Biochemist: The target is the Vibrio sulfur carrier protein ThiS: MSDTEIRFNDKPLVLEKPTSVEQLVKEQELPETGFAIALNNKVLPRSKWADKQLEHGDSVNLFRAIAGG
The starting binder is a nanobody, numbered sequentially along its chain: QVQLVESGGGLVQAGDSLTLSCAASGRTSIIKTMGWFRQHPGKEREFVASIYLSIGVRYYADSVKGRFTISRDDVKNMVYLQMNSLKPEDTAVYYCAASLRGPLSDKAEDYDYWGQGTQVTVSS

Computed backbone of the complex, before any changes:
Amino acid sequence: MSDTEIRFNDKPLVLEKPTSVEQLVKEQELPETGFAIALNNKVLPRSKWADKQLEHGDSVNLFRAIAGG
Amino acid sequence: QVQLVESGGGLVQAGDSLTLSCAASGRTSIIKTMGWFRQHPGKEREFVASIYLSIGVRYYADSVKGRFTISRDDVKNMVYLQMNSLKPEDTAVYYCAASLRGPLSDKAEDYDYWGQGTQVTVSS
């Protein structure tokens, strides 16, 4: 129940409560722009970060994006 | 300034449980993450566990995962380390640490404030 585990840049993280991609990324203190997120090897558009809830086994990878968005 | 004070250490037998506490005081609102490290005799400090205070995301060293749980109480400015199934190799001085930066870290140099340490001794 309380043991949702994900990988963030291959680091195994345990989530205490339902957590969106936006919430996790916000805590990483990244620049406002220039980064993209892949969720399970597929780019997740920034417009969907707030609505995407992390699930057990999810793999989140951060990478630099140009003109990104 | 932030001050950290650990408590709850002691002598226990293998297989026992023990809970460590870390009380934070001072400008605690600037703290982003807190963690536990431990130092075995003659060794450098090693990472045990860390937690984002804002959203409760936790990270554990492989050697303790499944046996130890980090948690917090934001109202009391407390962080806890619940240690179950203790082994003699868990014997160490345990330190509470706090970081003003966002990313969870397993490196001691990323932590800005440290407690005095509390001894945990696990006899076989």
Where do they meet?

Structural biologist: The binder's CDR2 lies along the target strand from Lys11 to Leu15 and reaches the helix bearing Glu27 and Gln28. CDR1 and CDR3 meet target Glu29, while framework residues pair with target Glu5 and Glu16. All structures and binding effects here are a model's predictions, presumably reasonable but unmeasured.

Biochemist: True or false: with R58I, in CDR2, the binder no longer binds as well.

Structural biologist: True, it is predicted to bind less well. Like arginine, Ile58 touches target Val14 and hydrogen-bonds to it through the backbone. Binder Gly56 gains a backbone bond to target Glu16, but binder Tyr52 loses its bond to Gln28 and framework Arg72 nears the like-charged target Lys17, which may outweigh that gain.

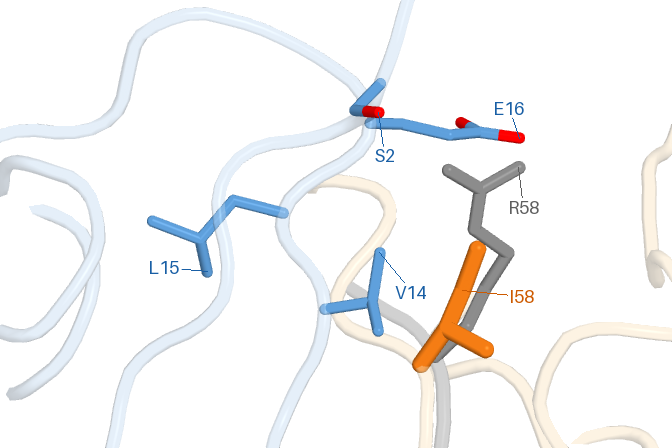
R58I beside target Val14, Leu15 and Glu16, with the old side chain gray, the new one orange and target residues blue. These views use one predicted model apiece and draw its polar contacts as dashes; the discussion ignores those that don't recur across predictions.

Biochemist: Explain what Y59H with P103F does to binding.

Structural biologist: The pair impairs predicted binding. Binder Tyr59 rests against target Lys11, Pro12 and Leu13, while Pro103, in CDR3, only grazes target residues 27 to 29. The variant has no reliable placement, and neither substitution can be singled out.

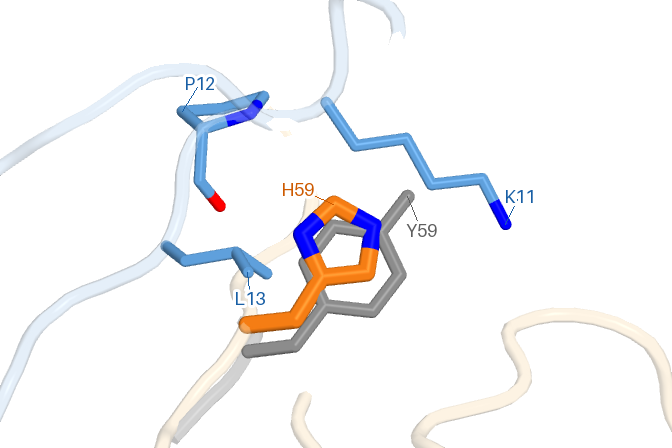
Y59H with target Lys11, Pro12 and Leu13.

Biochemist: Does S54D with V57L compromise binding?

Structural biologist: Yes, in the prediction, and the binder's position becomes uncertain. Its Ser54 hydrogen-bonds to target Glu27, which aspartate might repel. Its Val57 sits against target Leu13 and Leu15, where leucine might fit poorly.

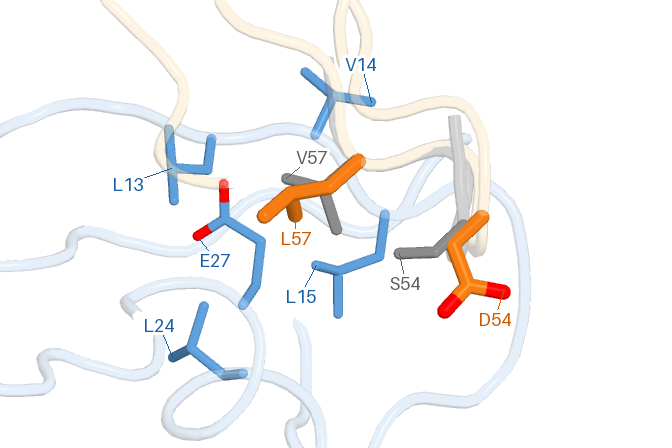
S54D and V57L with target Leu13, Leu15 and Glu27.

Biochemist: True or false: S54R weakens binding.

Structural biologist: False, it is expected to bind about as well. A salt bridge to target Glu27 replaces the hydrogen bond, apparently an even trade. The starting design remains the current lead.

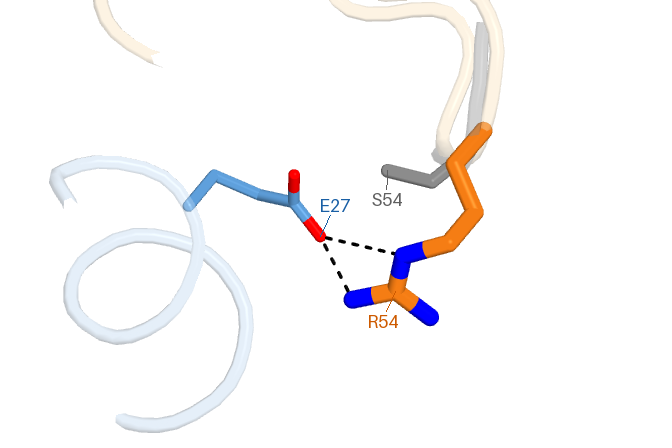
S54R with target Glu27.

Biochemist: What does I55T with Y59N do?

Structural biologist: It severely impairs predicted binding, leaving no trustworthy arrangement. Binder Ile55 leans on target Glu27, and Tyr59 covers the strand. Both become smaller and more polar, plausibly giving up nonpolar contact.

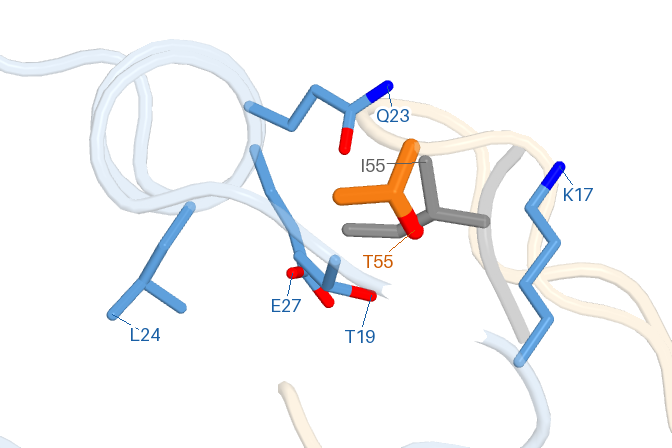
I55T with target Gln23, Leu24 and Glu27.

Biochemist: Does I55V with G56H compromise binding?

Structural biologist: Yes, badly, and the model cannot settle on a complex. Valine shortens the side chain against target Glu27, while histidine adds bulk where binder Gly56 skims target Val14 and Glu16. Either could be responsible.

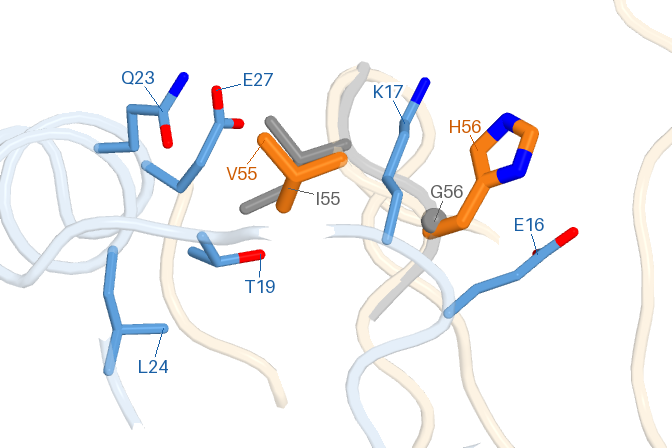
I55V and G56H with target Glu16, Lys17 and Glu27.

Biochemist: True or false: G56L alone weakens binding.

Structural biologist: True, predicted binding falls sharply, with no dependable placement. Glycine makes little contact, so its value may lie in its small size or in backbone angles that other residues adopt poorly.

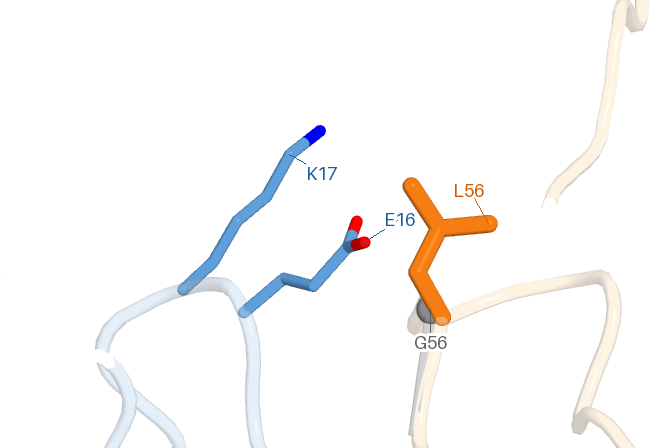
G56L with target Glu16 and Lys17.

Biochemist: Explain the effect of D106E, in CDR3.

Structural biologist: It leaves computed binding essentially unchanged and is not kept. Binder Asp106 has no lasting contact, whereas the longer glutamate forms a salt bridge with target Lys11. Exposed salt bridges often add little, and binder Arg72 also approaches target Lys17.

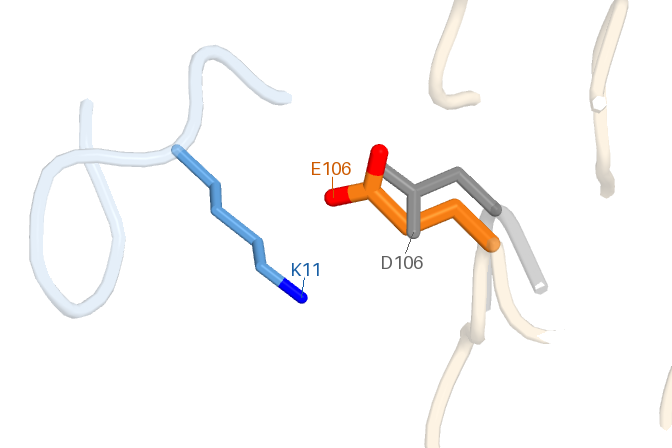
D106E with target Lys11.

Biochemist: Does Y59I compromise binding?

Structural biologist: Yes, the predicted loss is large and the binding geometry unresolved. This step isolates binder Tyr59. Since isoleucine is also hydrophobic, the surface of target Lys11, Pro12 and Leu13 seems to need tyrosine's broad ring.

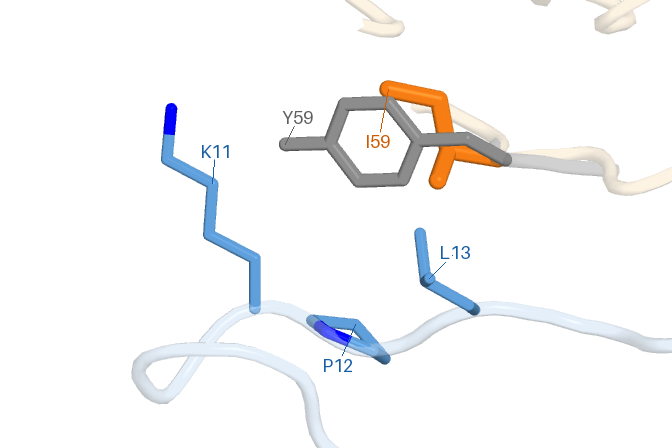
Y59I with target Lys11, Pro12 and Leu13.

Biochemist: True or false: with G102Y, the binder falls behind the current lead.

Structural biologist: True, it is predicted to bind far less well. Gly102, in CDR3, hydrogen-bonds through its backbone to target Glu29. Tyrosine yields no credible complex, perhaps because it obstructs that close approach.

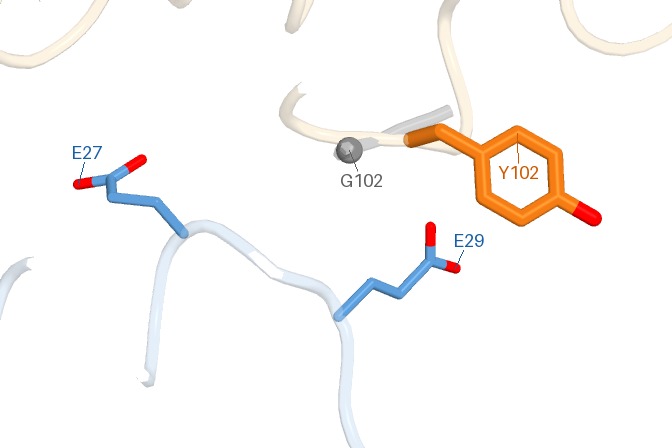
G102Y with target Glu27 and Glu29.

Biochemist: And what does G102S do?

Structural biologist: It impairs predicted binding, though less than tyrosine, and placement is again uncertain. Even a small side chain appears to disturb the loop beside target Glu29. The current lead is still the starting design.

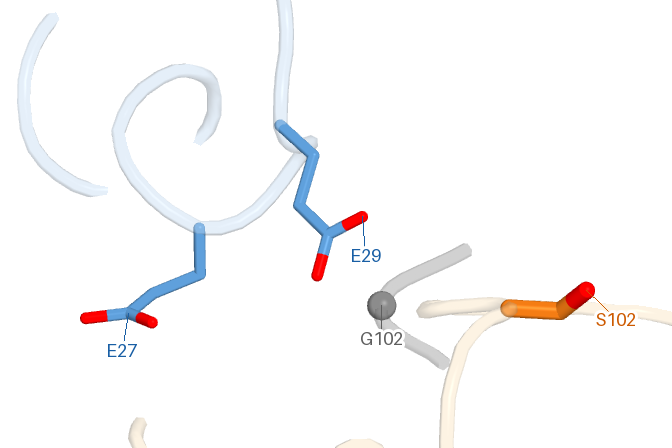
G102S with target Glu27 and Glu29.

Biochemist: Does Y52R with S54R compromise binding?

Structural biologist: No, it is a predicted improvement and becomes the current lead. Binder Tyr52 touches target Glu27 and hydrogen-bonds to Gln28. Arg52 instead bonds to the Glu27 backbone and forms a salt bridge with Glu29, suiting this acidic patch. Arg54 holds no steady contact here and was neutral alone, which points to Arg52, though the two may cooperate.

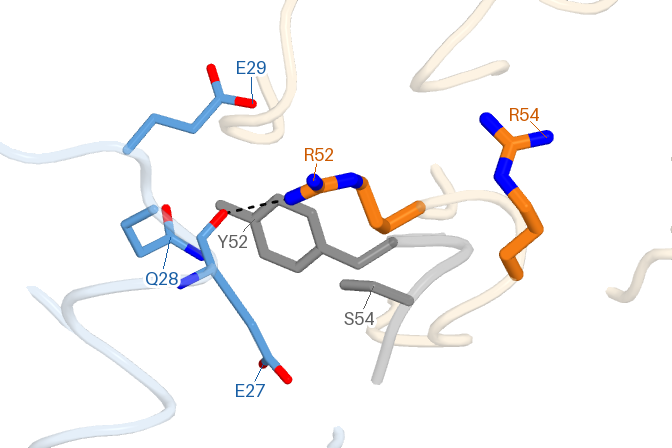
Y52R and S54R with target Glu27, Gln28 and Glu29.

Biochemist: True or false: R52W weakens that design's binding.

Structural biologist: True, according to the model. Tryptophan lies against target Glu27 but gives up both of arginine's polar links. Binder Arg54 now pairs with Glu27, yet Tyr60 loses target Val14 and Leu104 loses its backbone bond to target Lys11. The bulky ring may shift the binder.

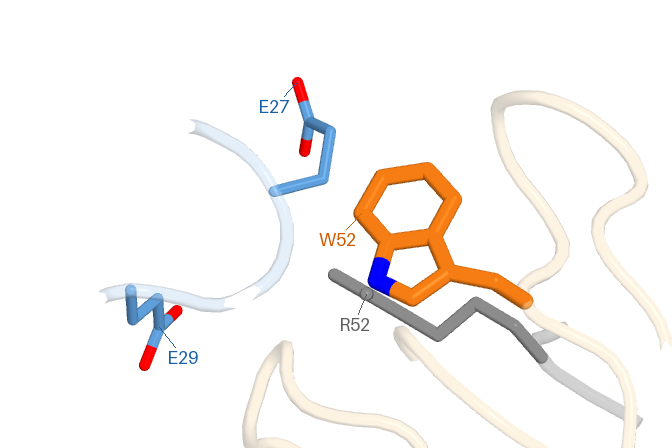
R52W with target Glu27 and Glu29.

Biochemist: Explain what R52N does.

Structural biologist: It enhances predicted binding and is carried forward. Asn52 gives up the salt bridge to target Glu29 but touches and hydrogen-bonds to Glu27. Binder Arg54 also settles against Glu27 in a salt bridge, although Arg72 nears target Lys17. A compact polar residue may let both positions grip one glutamate.

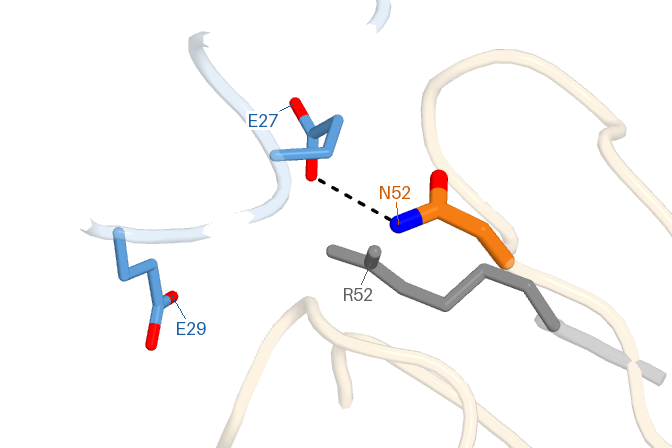
R52N with target Glu27 and Glu29.

Biochemist: Does P103N compromise binding relative to the current lead?

Structural biologist: No, the prediction is about equal, so proline stays. Binder Pro103 now contacts target Gln28 and Glu29. Asparagine keeps Gln28 and adds a backbone-to-backbone bond with Glu27, while binder Arg101 takes up contact with Glu29, for no evident net gain.

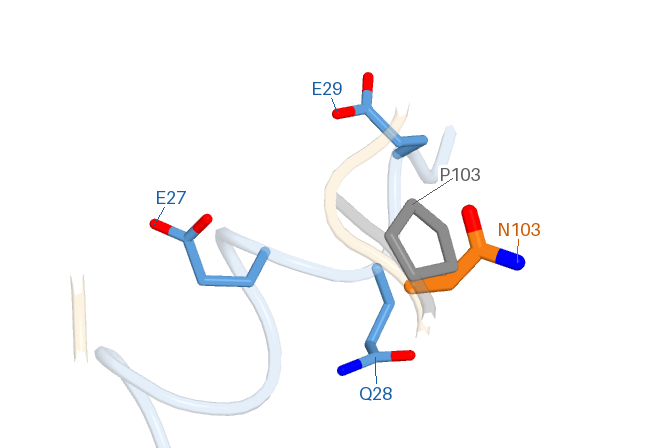
P103N with target Glu27, Gln28 and Glu29.

Biochemist: True or false: R58I, made on the current lead, weakens binding.

Structural biologist: False, it is now predicted to bind better, and it is kept. Ile58 preserves the backbone bond and contact with target Val14. Arginine's salt bridge to target Asp3 disappears, as does binder Leu104's bond to target Lys11, so the contacts don't explain the gain. Isoleucine's preference for strands could help, but the first step shows that its benefit depends on the residues at 52 and 54.

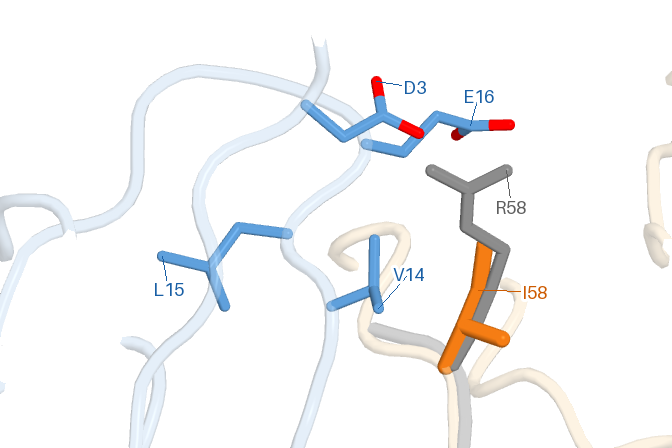
R58I with target Asp3, Val14, Leu15 and Glu16.

Biochemist: What does R101K with L104G do?

Structural biologist: It greatly impairs predicted binding, and no reliable complex emerges. Binder Arg101 only brushes target Glu29, and Leu104 is scarcely in contact with target Lys11 and Leu13. Such light contacts explain little, though one or both residues may support the shape of CDR3.

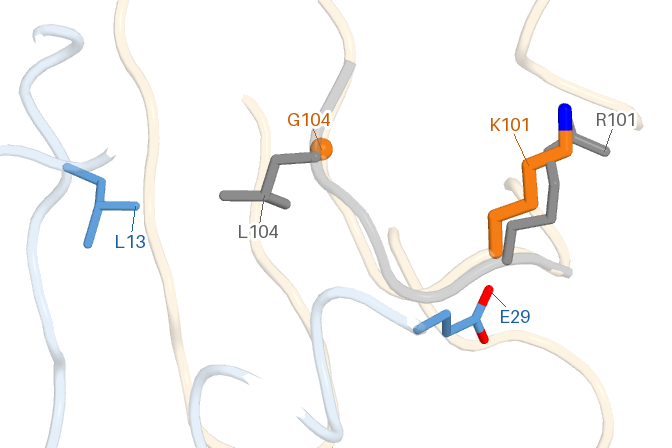
R101K and L104G with target Leu13 and Glu29.

Biochemist: Does G56S with Y59I compromise binding?

Structural biologist: Yes, heavily in the prediction. Ser56 retains glycine's backbone bond to target Glu16 and touches Glu16 and Lys17, but Ile59 hardly reaches target Pro12 and Leu13. Binder Asn52 shifts its bond to the target Glu27 backbone, and Arg72 loses its salt bridge to Glu16. Y59I was already very damaging alone, so serine's share is unclear.

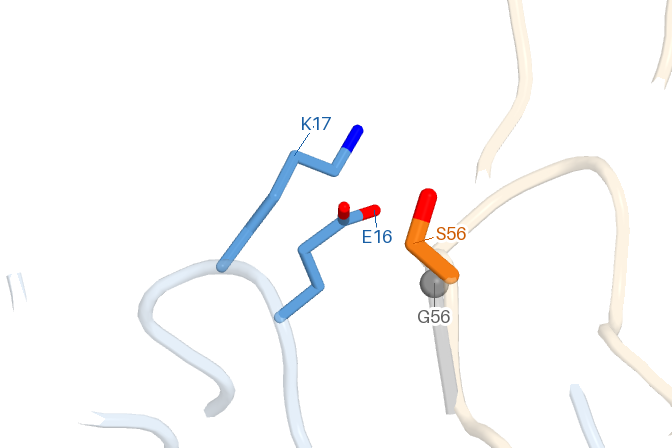
G56S with target Glu16 and Lys17.

Biochemist: True or false: R101D weakens binding.

Structural biologist: True, it is expected to bind much less well. Where binder Arg101 made only glancing contact with target Glu29, aspartate puts a negative charge nearby, and the two probably repel.

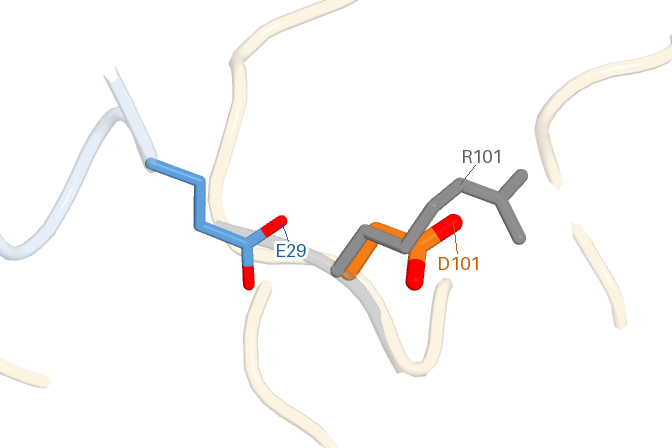
R101D with target Glu29.

Biochemist: Which design comes out best?

Structural biologist: The one carrying Y52N, S54R and R58I, with a confidently modelled interface and far better predicted binding than the start: QVQLVESGGGLVQAGDSLTLSCAASGRTSIIKTMGWFRQHPGKEREFVASINLRIGVIYYADSVKGRFTISRDDVKNMVYLQMNSLKPEDTAVYYCAASLRGPLSDKAEDYDYWGQGTQVTVSS

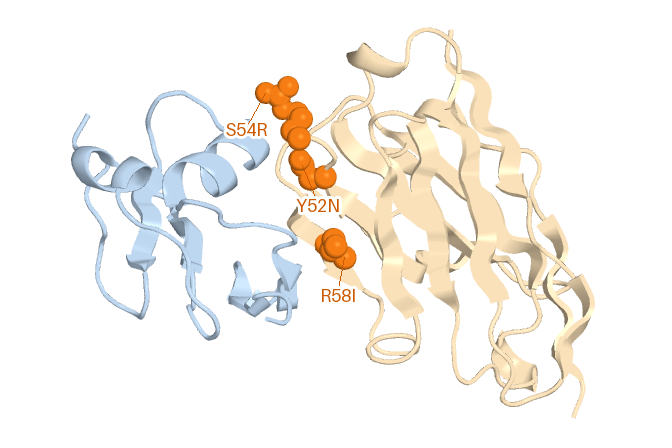
The final complex, with the target pale blue, the binder pale orange and side chains that differ from the start as orange spheres.

Biochemist: So what does this target want from a binder?

Structural biologist: Along the target strand, the predictions favor backbone pairing from binder Gly56 to Glu16 and from Ile58 to Val14, with Tyr59 spread over Lys11 to Leu13. Binder Val57 and Tyr60 add nonpolar contact, and framework Lys65 and Arg72 pair with target Glu5 and Glu16.

At the acidic patch, they favor hydrogen-bond donors and positive charge: binder Asn52 and Arg54 on target Glu27, with Ile55 alongside, and Lys32 and the Gly102 backbone on target Glu29. Isoleucine at 58 is favored only in the design that already has Asn52 and Arg54.

They disfavor replacing Tyr59, bulk at 56, even a small side chain at 102, tryptophan at 52, and negative charge near target Glu29.